Engineer: The target is a bacterial histone deacetylase domain-containing protein, with this sequence: MGFCFFNHIAVAARHLVKTRGLERVAIVDWDVHHGNGTQHTFDESPNVFFCSIHQSPHYPGTGAAIERGTGAGEGTTLNVPVMAGQTDDDYLRIMQQSVGPALETFEPQFILVSAGFDAHAADPLGDMRISTAGFRQLTDLICEWAHQWCDGRCVSLLEGGYDLEATSASIGAHLEGLLAAPSG

The starting minibinder is: HKTVRVTMTEKDGEIHITIRIRDEDTGEERVFNVTIPKDVPSAIVLAIDPDDDNKDVTPGNFQ

The predicted pose of the binder on its target:
């Protein structure tokens, strides 16, 4: 059983809050797996809003919609568990109708993206139907939010996928979107 | 405008990633080569600086 696990997105969020003095940082995690480590790190934090869109039932088995944060962090976790088979349009609807309004209410000063690509239709471990173009559309929406709310401040941590061709194409689309984004 | 081509190949338990960013207006190309272990979580950090006219890609593991 593997023991060497690094949660790079959590390190980045802590740095923004503790070292850079930001009060409100958002994490958007669209990896097909629930980001249970990141959620656990920040579920008591009023400074970090954690959002995960993930396949359910699926590994690791956490991320029910009722998990919304605890203590001082109550209301700073948003889980959107979805069944297999979600498409580009389904993910975009979730982003626009659930994630976006929650982030607008939170008023983030910085957006971090945990950008997994294992929701791609070709990925052998996920059961989603996101296309390469779909990842570009998700990217454009994140960039629009960063422009509107965060002075264009956005950092993406590129996670993996299990189909190398689909992952490389999706990373390319994601990076093109980030590079095309308007500055804040 | 800029276009991005990404290639990923697997060899000897490593993923070799080449990111090519071409400025189609000038013809200039930037190439980033990153090697990551296949079975260890890794990330490539891309930061968008609001005061920078050109955005950068910063390959590598975030510590």
């Amino acid at each position: 059983m593997g023991f060497c696990f690094f949660n790079h997105i959590a390190v980045a969020a802590r740095h923004l809050v503790k070292t850079r003095g930001l009060e409100r940082v958002a994490i958007v995690d669209w990896d097909v797996h629930h980001g249970n480590g990141t959620q656990h790190t920040f579920d008591e934090s009023p400074n970090v809003f954690f959002c995960s869109i993930h396949q359910s039932p699926h590994y690791p088995g956490t991320g029910a919609a009722i998990e919304r944060g605890t203590g001082a962090g109550e209301g700073t976790t948003l889980n959107v568990p979805v069944m297999a088979g979600q498409t580009d349009d389904d993910y975009l609807r979730i982003m626009q109708q659930s994630v976006g309004p929650a982030l607008e209410t939170f008023e983030p000063q910085f957006i971090l993206v945990s950008a997994g690509f294992d929701a791609h239709a070709a990925d052998p471990l996920g059961d989603m139907r996101i296309s390469t173009a779909g990842f570009r559309q998700l990217t454009d929406l994140i960039c629009e939010w960063a422009h509107q709310w965060c002075d264009g401040r956005c950092v993406s941590l590129l996670e993996g996928g299990y189909d190398l061709e689909a992952t490389s194409a999706s990373i390319g689309a994601h990076l093109e979107g980030l590079l095309a984004a308007p500055s804040g | 405008h800029k276009t991005v081509r990404v290639t990923m190949t697997e060899k000897d338990g490593e993923i070799h990633i080449t990111i090519r960013i071409r400025d189609e207006d000038t013809g200039e190309e930037r190439v980033f080569n990153v090697t990551i272990p296949k079975d260890v979580p890794s990330a490539i950090v891309l930061a968008i600086d609001p005061d920078d006219d050109n955005k950068d890609v910063t390959p590598g593991n975030f510590q």

Analyst: All structures and binding effects here are predicted, not measured.

Engineer: Binder M8 rests against target L164, T167 and S168, while binder L46 contacts target L175 and L178 and pairs its backbone with S156. Is binding better after M8V and L46D, or not?

Analyst: Not. It's predicted to be worse, so the starting design remains our reference, the best so far. No reliable bound arrangement emerges. Burying aspartate's charge among leucines is probably costly, and valine lacks methionine's reach, but either edit could be responsible.

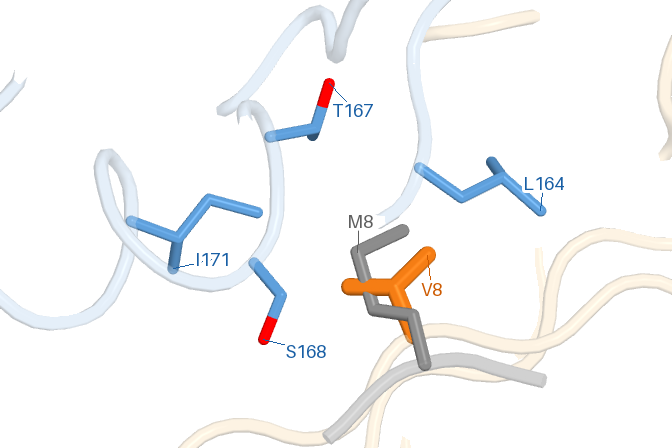
M8V is shown with the old side chain gray, the new one orange, and target L164, T167, S168 and I171 blue. These views use one predicted model apiece and draw its polar contacts as dashes; the discussion ignores those that don't recur across predictions.

Engineer: What would you expect from L46I, at that same leucine-facing position, together with P59I, where the proline has no lasting target contact?

Analyst: Expect stronger binding, probably. This variant becomes the reference. Binder I46 keeps the leucine's contacts and adds target L158, while binder K2 gains target L179. Isoleucine favors strands and may fit this hydrophobic patch better. Binder I59 still lacks steady contact, though it could contribute through the fold.

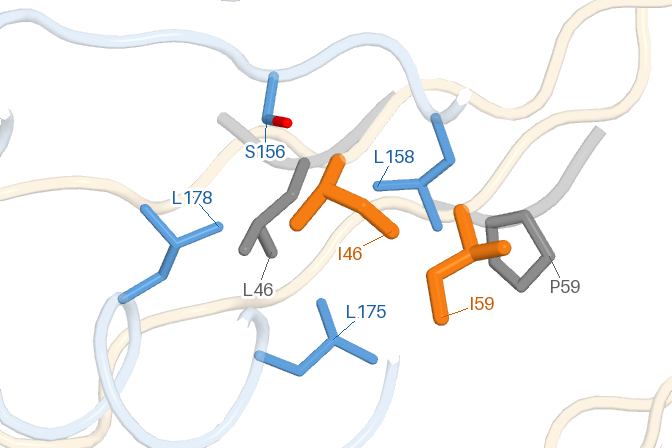
L46I and P59I are shown with target S156, L158, L175 and L178.

Engineer: Binder K2 touches target L179, V4 meets target G172, L175 and E176, I48 meets target L178 and L179, and F62 grazes target H8. Is the K2L, V4F, I48V and F62Q variant predicted to be an improvement?

Analyst: No, a large step backward, and the binder cannot be placed with confidence. Phenylalanine may be too bulky where valine lies close against the target helix, but the other edits could share the blame.

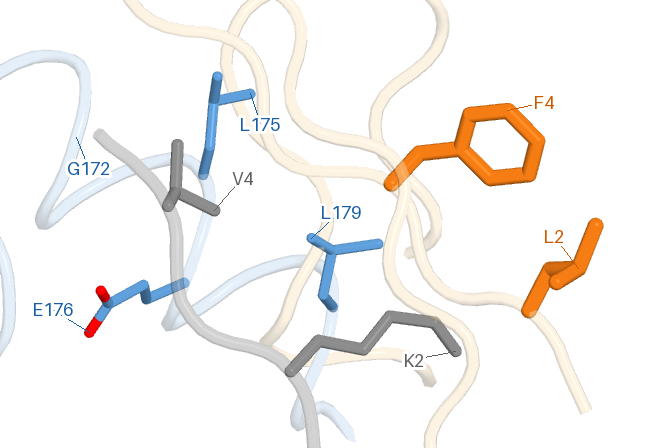
V4F and K2L are laid onto the earlier design's pose beside target G172, L175, E176 and L179.

Engineer: Binder V6 sits on target S168 and I171. Binder K55 leans on target L179 and hydrogen-bonds to the A181 backbone. After V6T and K55L, does it bind more or less avidly?

Analyst: Less avidly, the prediction suggests. Both new side chains keep the packing partners, but leucine cannot make lysine's hydrogen bond. That loss may matter, as may putting threonine's hydroxyl beside the target's nonpolar I171.

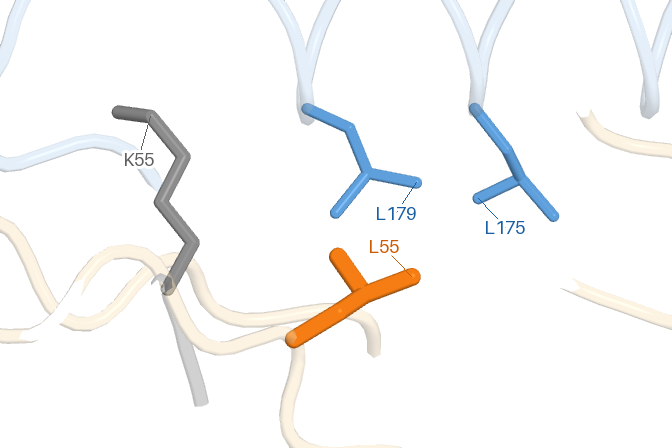
K55L is shown near target L175 and L179, with the old binder laid onto the new pose.

Engineer: Binder A43, in a loop, touches target H8, and I48, on the adjoining strand, contacts target L178 and L179. Do A43S and I48L improve binding?

Analyst: No, they're predicted to be roughly neutral, so the reference stands. Binder S43 adds target L157. Binder L48 keeps target L178, loses L179 and gains a backbone hydrogen bond with C154. These modest exchanges may offset each other.

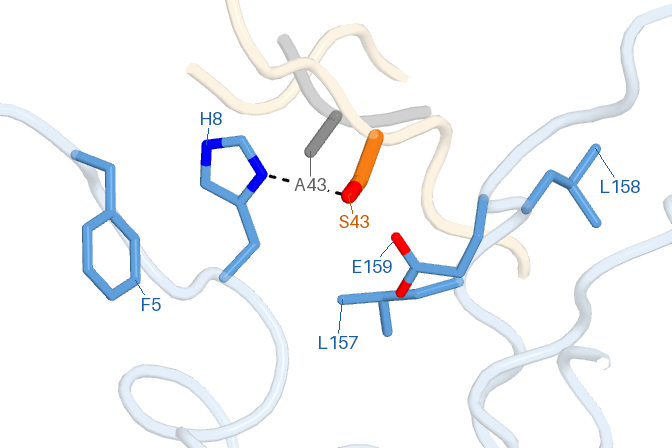
A43S is shown with target F5, H8, L157, L158 and E159.

Engineer: Binder I44 both packs against target L158 and pairs with its backbone. If the reference acquires I44G, plus A43L beside target H8, which direction would binding move?

Analyst: Downward, most likely, and the modelled pose shifts. Binder L43 and V45 now meet target L158, while G44 only brushes the target. Binder V45 loses target L157, and binder I46 loses target L158 and its bond to S156. Flexible glycine may loosen the strand pairing, though the larger leucine could also displace it.

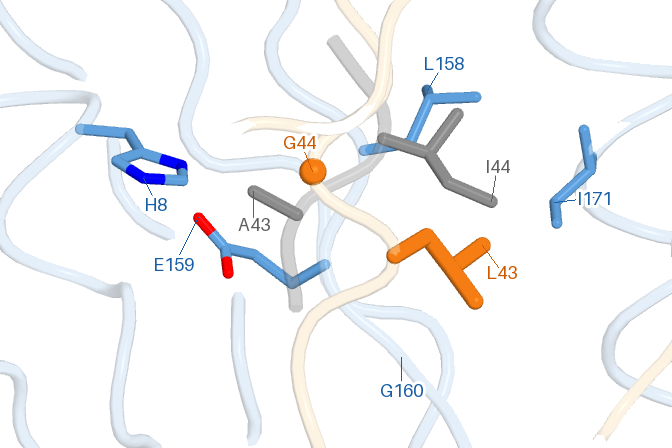
A43L and I44G are shown near target H8, L158 and E159, with the old binder laid onto the new pose.

Engineer: Binder V6 contacts target S168 and I171, I21 contacts target L179, P41 skims target H8, and I44 pairs with target L158. Is binding better after V6I, I21L, P41E and I44N, or not?

Analyst: Not. It's predicted to be far worse, with no dependable pose to inspect. Asparagine is polar and a poor strand former, making I44N a plausible cause, but it isn't isolated here.

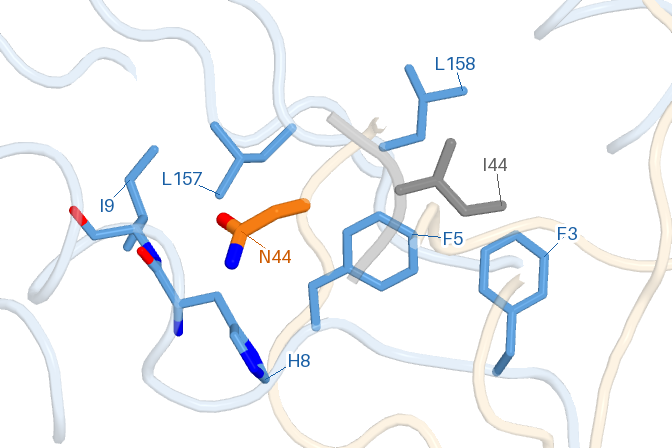
I44N is laid onto the earlier design's pose near target F5, H8, L157 and L158.

Engineer: Binder I44 and I46 pair with the target strand and between them cover target L158, L175 and L178. What would you expect from I44Q and I46F?

Analyst: Expect weaker binding, likely. The backbone bonds survive, but binder F46 misses target L178, and binder A43 loses target H8. Backbone pairing alone thus seems insufficient: polar glutamine, the rigid aromatic ring, or both may suit these leucines less well than isoleucine does.

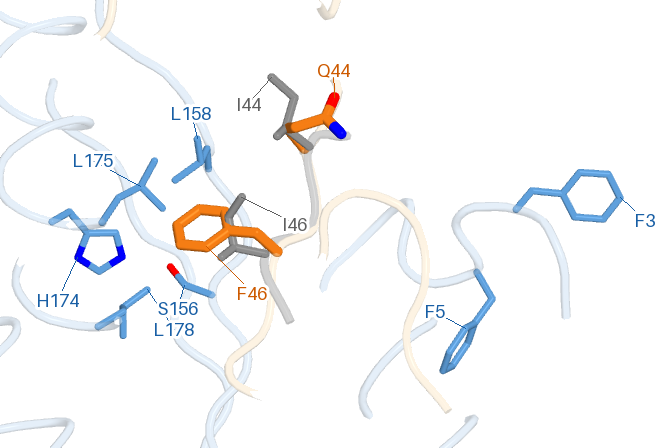
I46F and I44Q are shown with target S156, L158, L175 and L178.

Engineer: Binder A43 rests on target H8, and binder V57 just reaches target L179. Is A43S with V57A predicted to improve on the reference?

Analyst: No, roughly equal, and neither edit is kept. Serine adds a hydrogen bond to target H8, while alanine still only grazes target L179. The new bond may merely replace one with water.

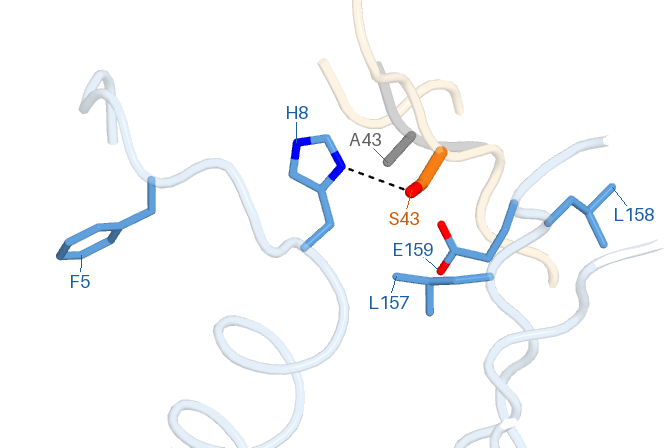
A43S is shown beside target H8, L157, L158 and E159.

Engineer: Binder M8 spans target L164, T167 and S168, and binder K55 contacts target L179 and bonds to A181. After M8T and K55F, does it bind more or less avidly?

Analyst: Much less avidly, by the prediction. Binder T8 hydrogen-bonds to target S168 but gives up methionine's packing. Binder F55 retains target L179 without the A181 bond. Either loss could matter, and the new polar contact apparently cannot compensate.

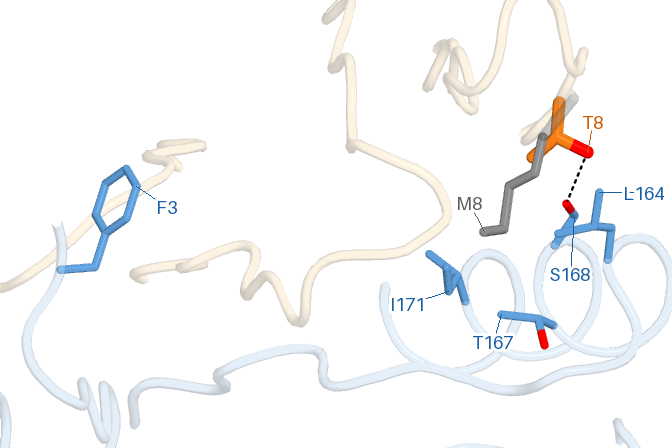
M8T is shown with target L164, T167, S168 and I171.

Engineer: Binder K38 is in a loop with no steady target partner, and strand residue A47 lightly touches target V155. Do K38M and A47M improve binding?

Analyst: No, the computed effect is roughly neutral, so the reference stays. Binder M47 now settles against target V155, while binder M38 finds no partner. Extra packing at that spot seems to be worth little.

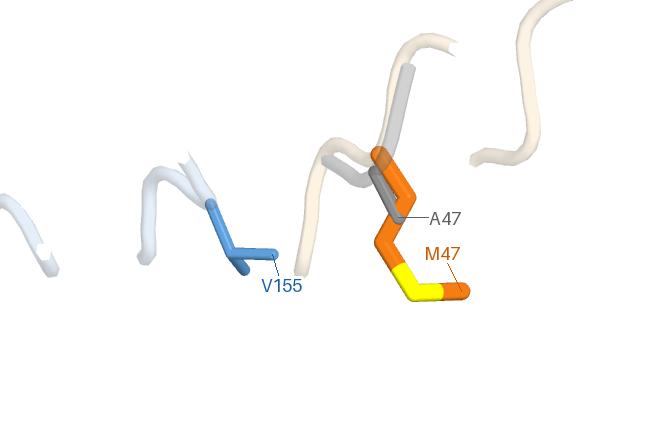
A47M is shown beside target V155.

Engineer: Suppose the reference instead acquires A43E and A47S, replacing the alanines beside target H8 and V155. Which direction would binding move?

Analyst: Probably nowhere; the prediction stays flat, and neither edit carries forward. Binder E43 hydrogen-bonds to target H8 but approaches the like charge of target E159, so gain and repulsion may cancel. Binder S47 contacts target V155, and binder P50 gains target R153, without evident benefit.

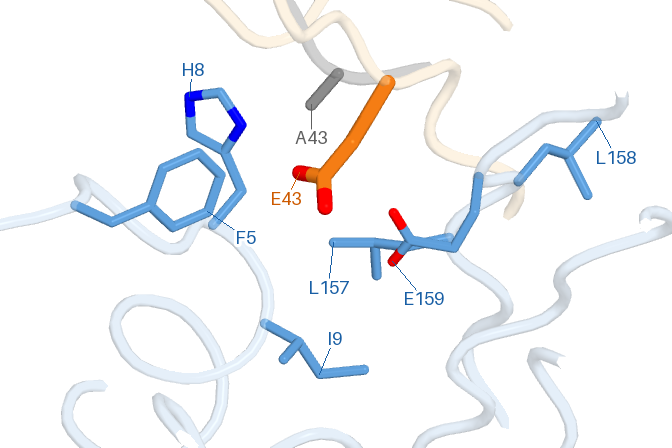
A43E is shown with target H8, L157, L158 and E159.

Engineer: Binder D23 has no steady contact, I48 meets target L178 and L179, D51 brushes target G184, and K55 engages target L179 and A181. Is binding better after D23N, I48V, D51Y and K55R, or not?

Analyst: Better, yes, in the prediction, and all these edits enter the reference. Binder R55 hydrogen-bonds to the backbones of target L178 and A181 and lies against L179 and A181. Binder V48 keeps target L178, Y51 grazes target D151 and R153, and N23 stays unengaged.

Elsewhere, binder I21 takes over target L175 from binder I19, P50 gains target R153, and D53 bonds to target S183. Arginine can donate hydrogen bonds to the free carbonyls at a helix's end, an attractive explanation, although the credit belongs to the group.

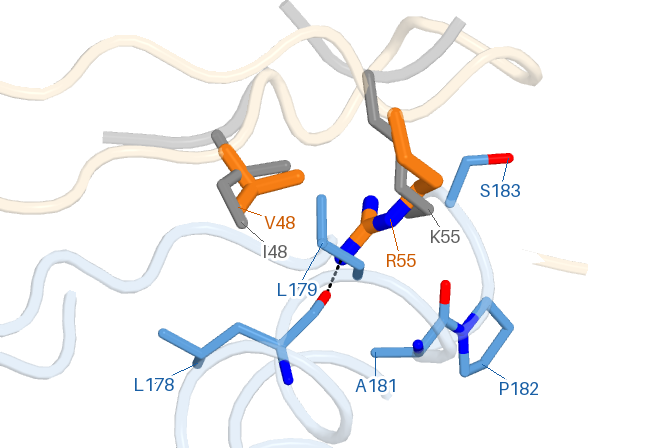
K55R and I48V are shown with target L178, L179, A181, P182 and S183.

Engineer: Binder A43 still touches target H8, and binder V48 sits on target L178. Is A43S with the reversal V48I predicted to be an improvement?

Analyst: No, a large step backward. Binder S43 bonds to target H8 and E159, and binder I48 regains target L179. However, binder I46 loses target L178, P50 loses a backbone bond with target G184, and target L175 passes from binder I21 back to I19. Since A43S appears in neutral variants earlier, the larger isoleucine may crowd this rearranged region, but serine isn't cleared.

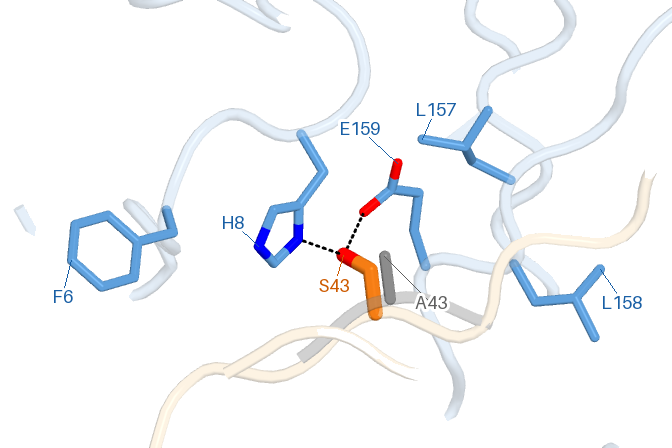
A43S is shown with target F6, H8, L157, L158 and E159.

Engineer: On the binder's first strand, V4 contacts target G172, L175 and E176, and M8 contacts target L164, T167 and S168. After V4E and M8V, does it bind more or less avidly?

Analyst: Far less avidly, it seems, and no trustworthy complex is predicted. Glutamate would bring negative charge to a snug site beside target E176, while valine would shorten the reach along the helix. M8V again accompanies a new charge, so its own cost is unknown.

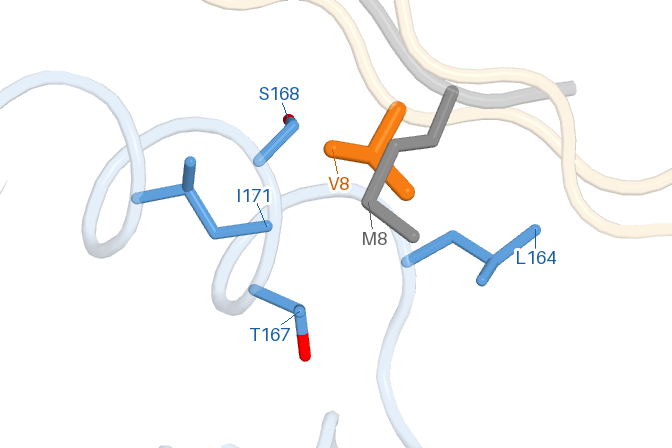
M8V is laid onto the earlier design's pose beside target L164, T167, S168 and I171.

Engineer: Binder strand residues R5 and N61 make no consistent target contact. Do R5D and N61P improve binding?

Analyst: Yes, they're predicted to, and this variant becomes the reference. Neither new residue engages the target, but binder F62 gains target V11 and L157. Proline restricts the backbone and might position the neighboring ring. That is indirect evidence, and R5D could also contribute.

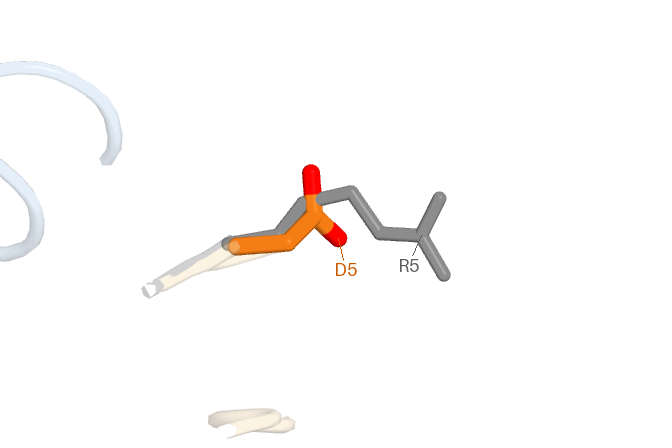
R5D is shown with no target residue close enough to be drawn.

Engineer: Binder I19 and I59 each skim target L175, P41 rests on target C4, and V45 on target L157. If the reference acquires I19L, P41L, V45S and I59W, which direction would binding move?

Analyst: Sharply downward, most likely, with a shift in the modelled pose. Binder L19 meets target L175, L41 moves to target G160, S45 keeps target L157, and W59 has no steady partner. Binder I15 gains target L164, but binder I21 loses target L175, and the bonds to target S183 and G184 vanish. The added bulk or the strand's new serine may upset the overall fit.

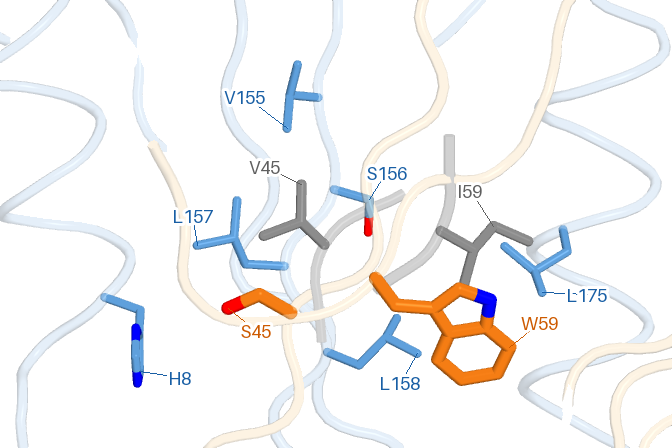
V45S and I59W are shown with target H8, V155, L157 and L175.

Engineer: Binder E28 has no regular target partner, while binder A43 touches target H8 and L157. What would you expect from E28K and A43N?

Analyst: Expect much weaker binding, likely. Binder N43 hydrogen-bonds to target H8, E159 and the L158 backbone, but leaves L157, and binder K28 remains unengaged. Binder P50, Y51 and D53 lose target R153, D151 and S183, respectively. Accommodating asparagine may pull that loop away, although the charge reversal could also be responsible.

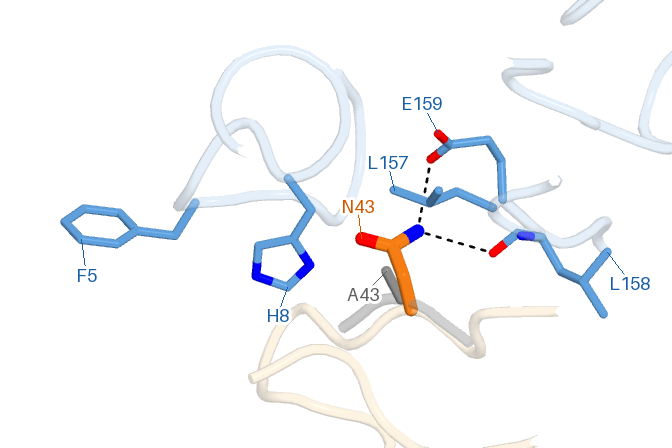
A43N is shown with target F5, H8, L157, L158 and E159.

Engineer: Which design is best overall?

Analyst: The one carrying R5D, D23N, L46I, I48V, D51Y, K55R, P59I and N61P. It is predicted to bind far better than the start, with a confidently modelled interface.

Its sequence is: HKTVDVTMTEKDGEIHITIRIRNEDTGEERVFNVTIPKDVPSAIVIAVDPYDDNRDVTIGPFQ

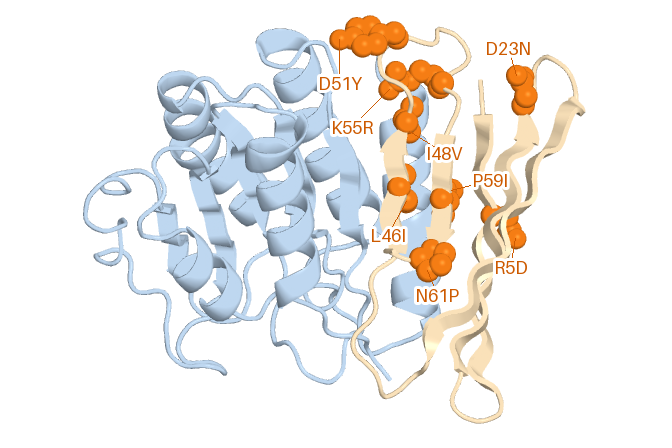
The whole final complex is shown with the target pale blue, the binder pale orange, and side chains that differ from the start as orange spheres.

Engineer: What does this target want from a binder?

Analyst: The predictions favor a strand that pairs with target S156 and L158 and presents branched, nonpolar side chains, binder I44, V45, I46 and V48, to target L157, L158, L175 and L178. Along the target helix, they favor compact valines at binder positions 4 and 6, a long nonpolar residue at 8, and isoleucine at 21. At the edges, the best design has binder R55 bonding to the target backbone at the helix's end, and binder F62 against target H8, V11 and L157.

They disfavor variants with charge at binder positions 4 or 46, aromatic bulk at those same sites, shorter residues at 8, glycine or polar residues at 44, or no side-chain hydrogen-bond donor at 55. Alanine suffices at binder positions 43 and 47, where added contacts bring no predicted gain. Because every variant combines edits, each of these preferences remains an inference.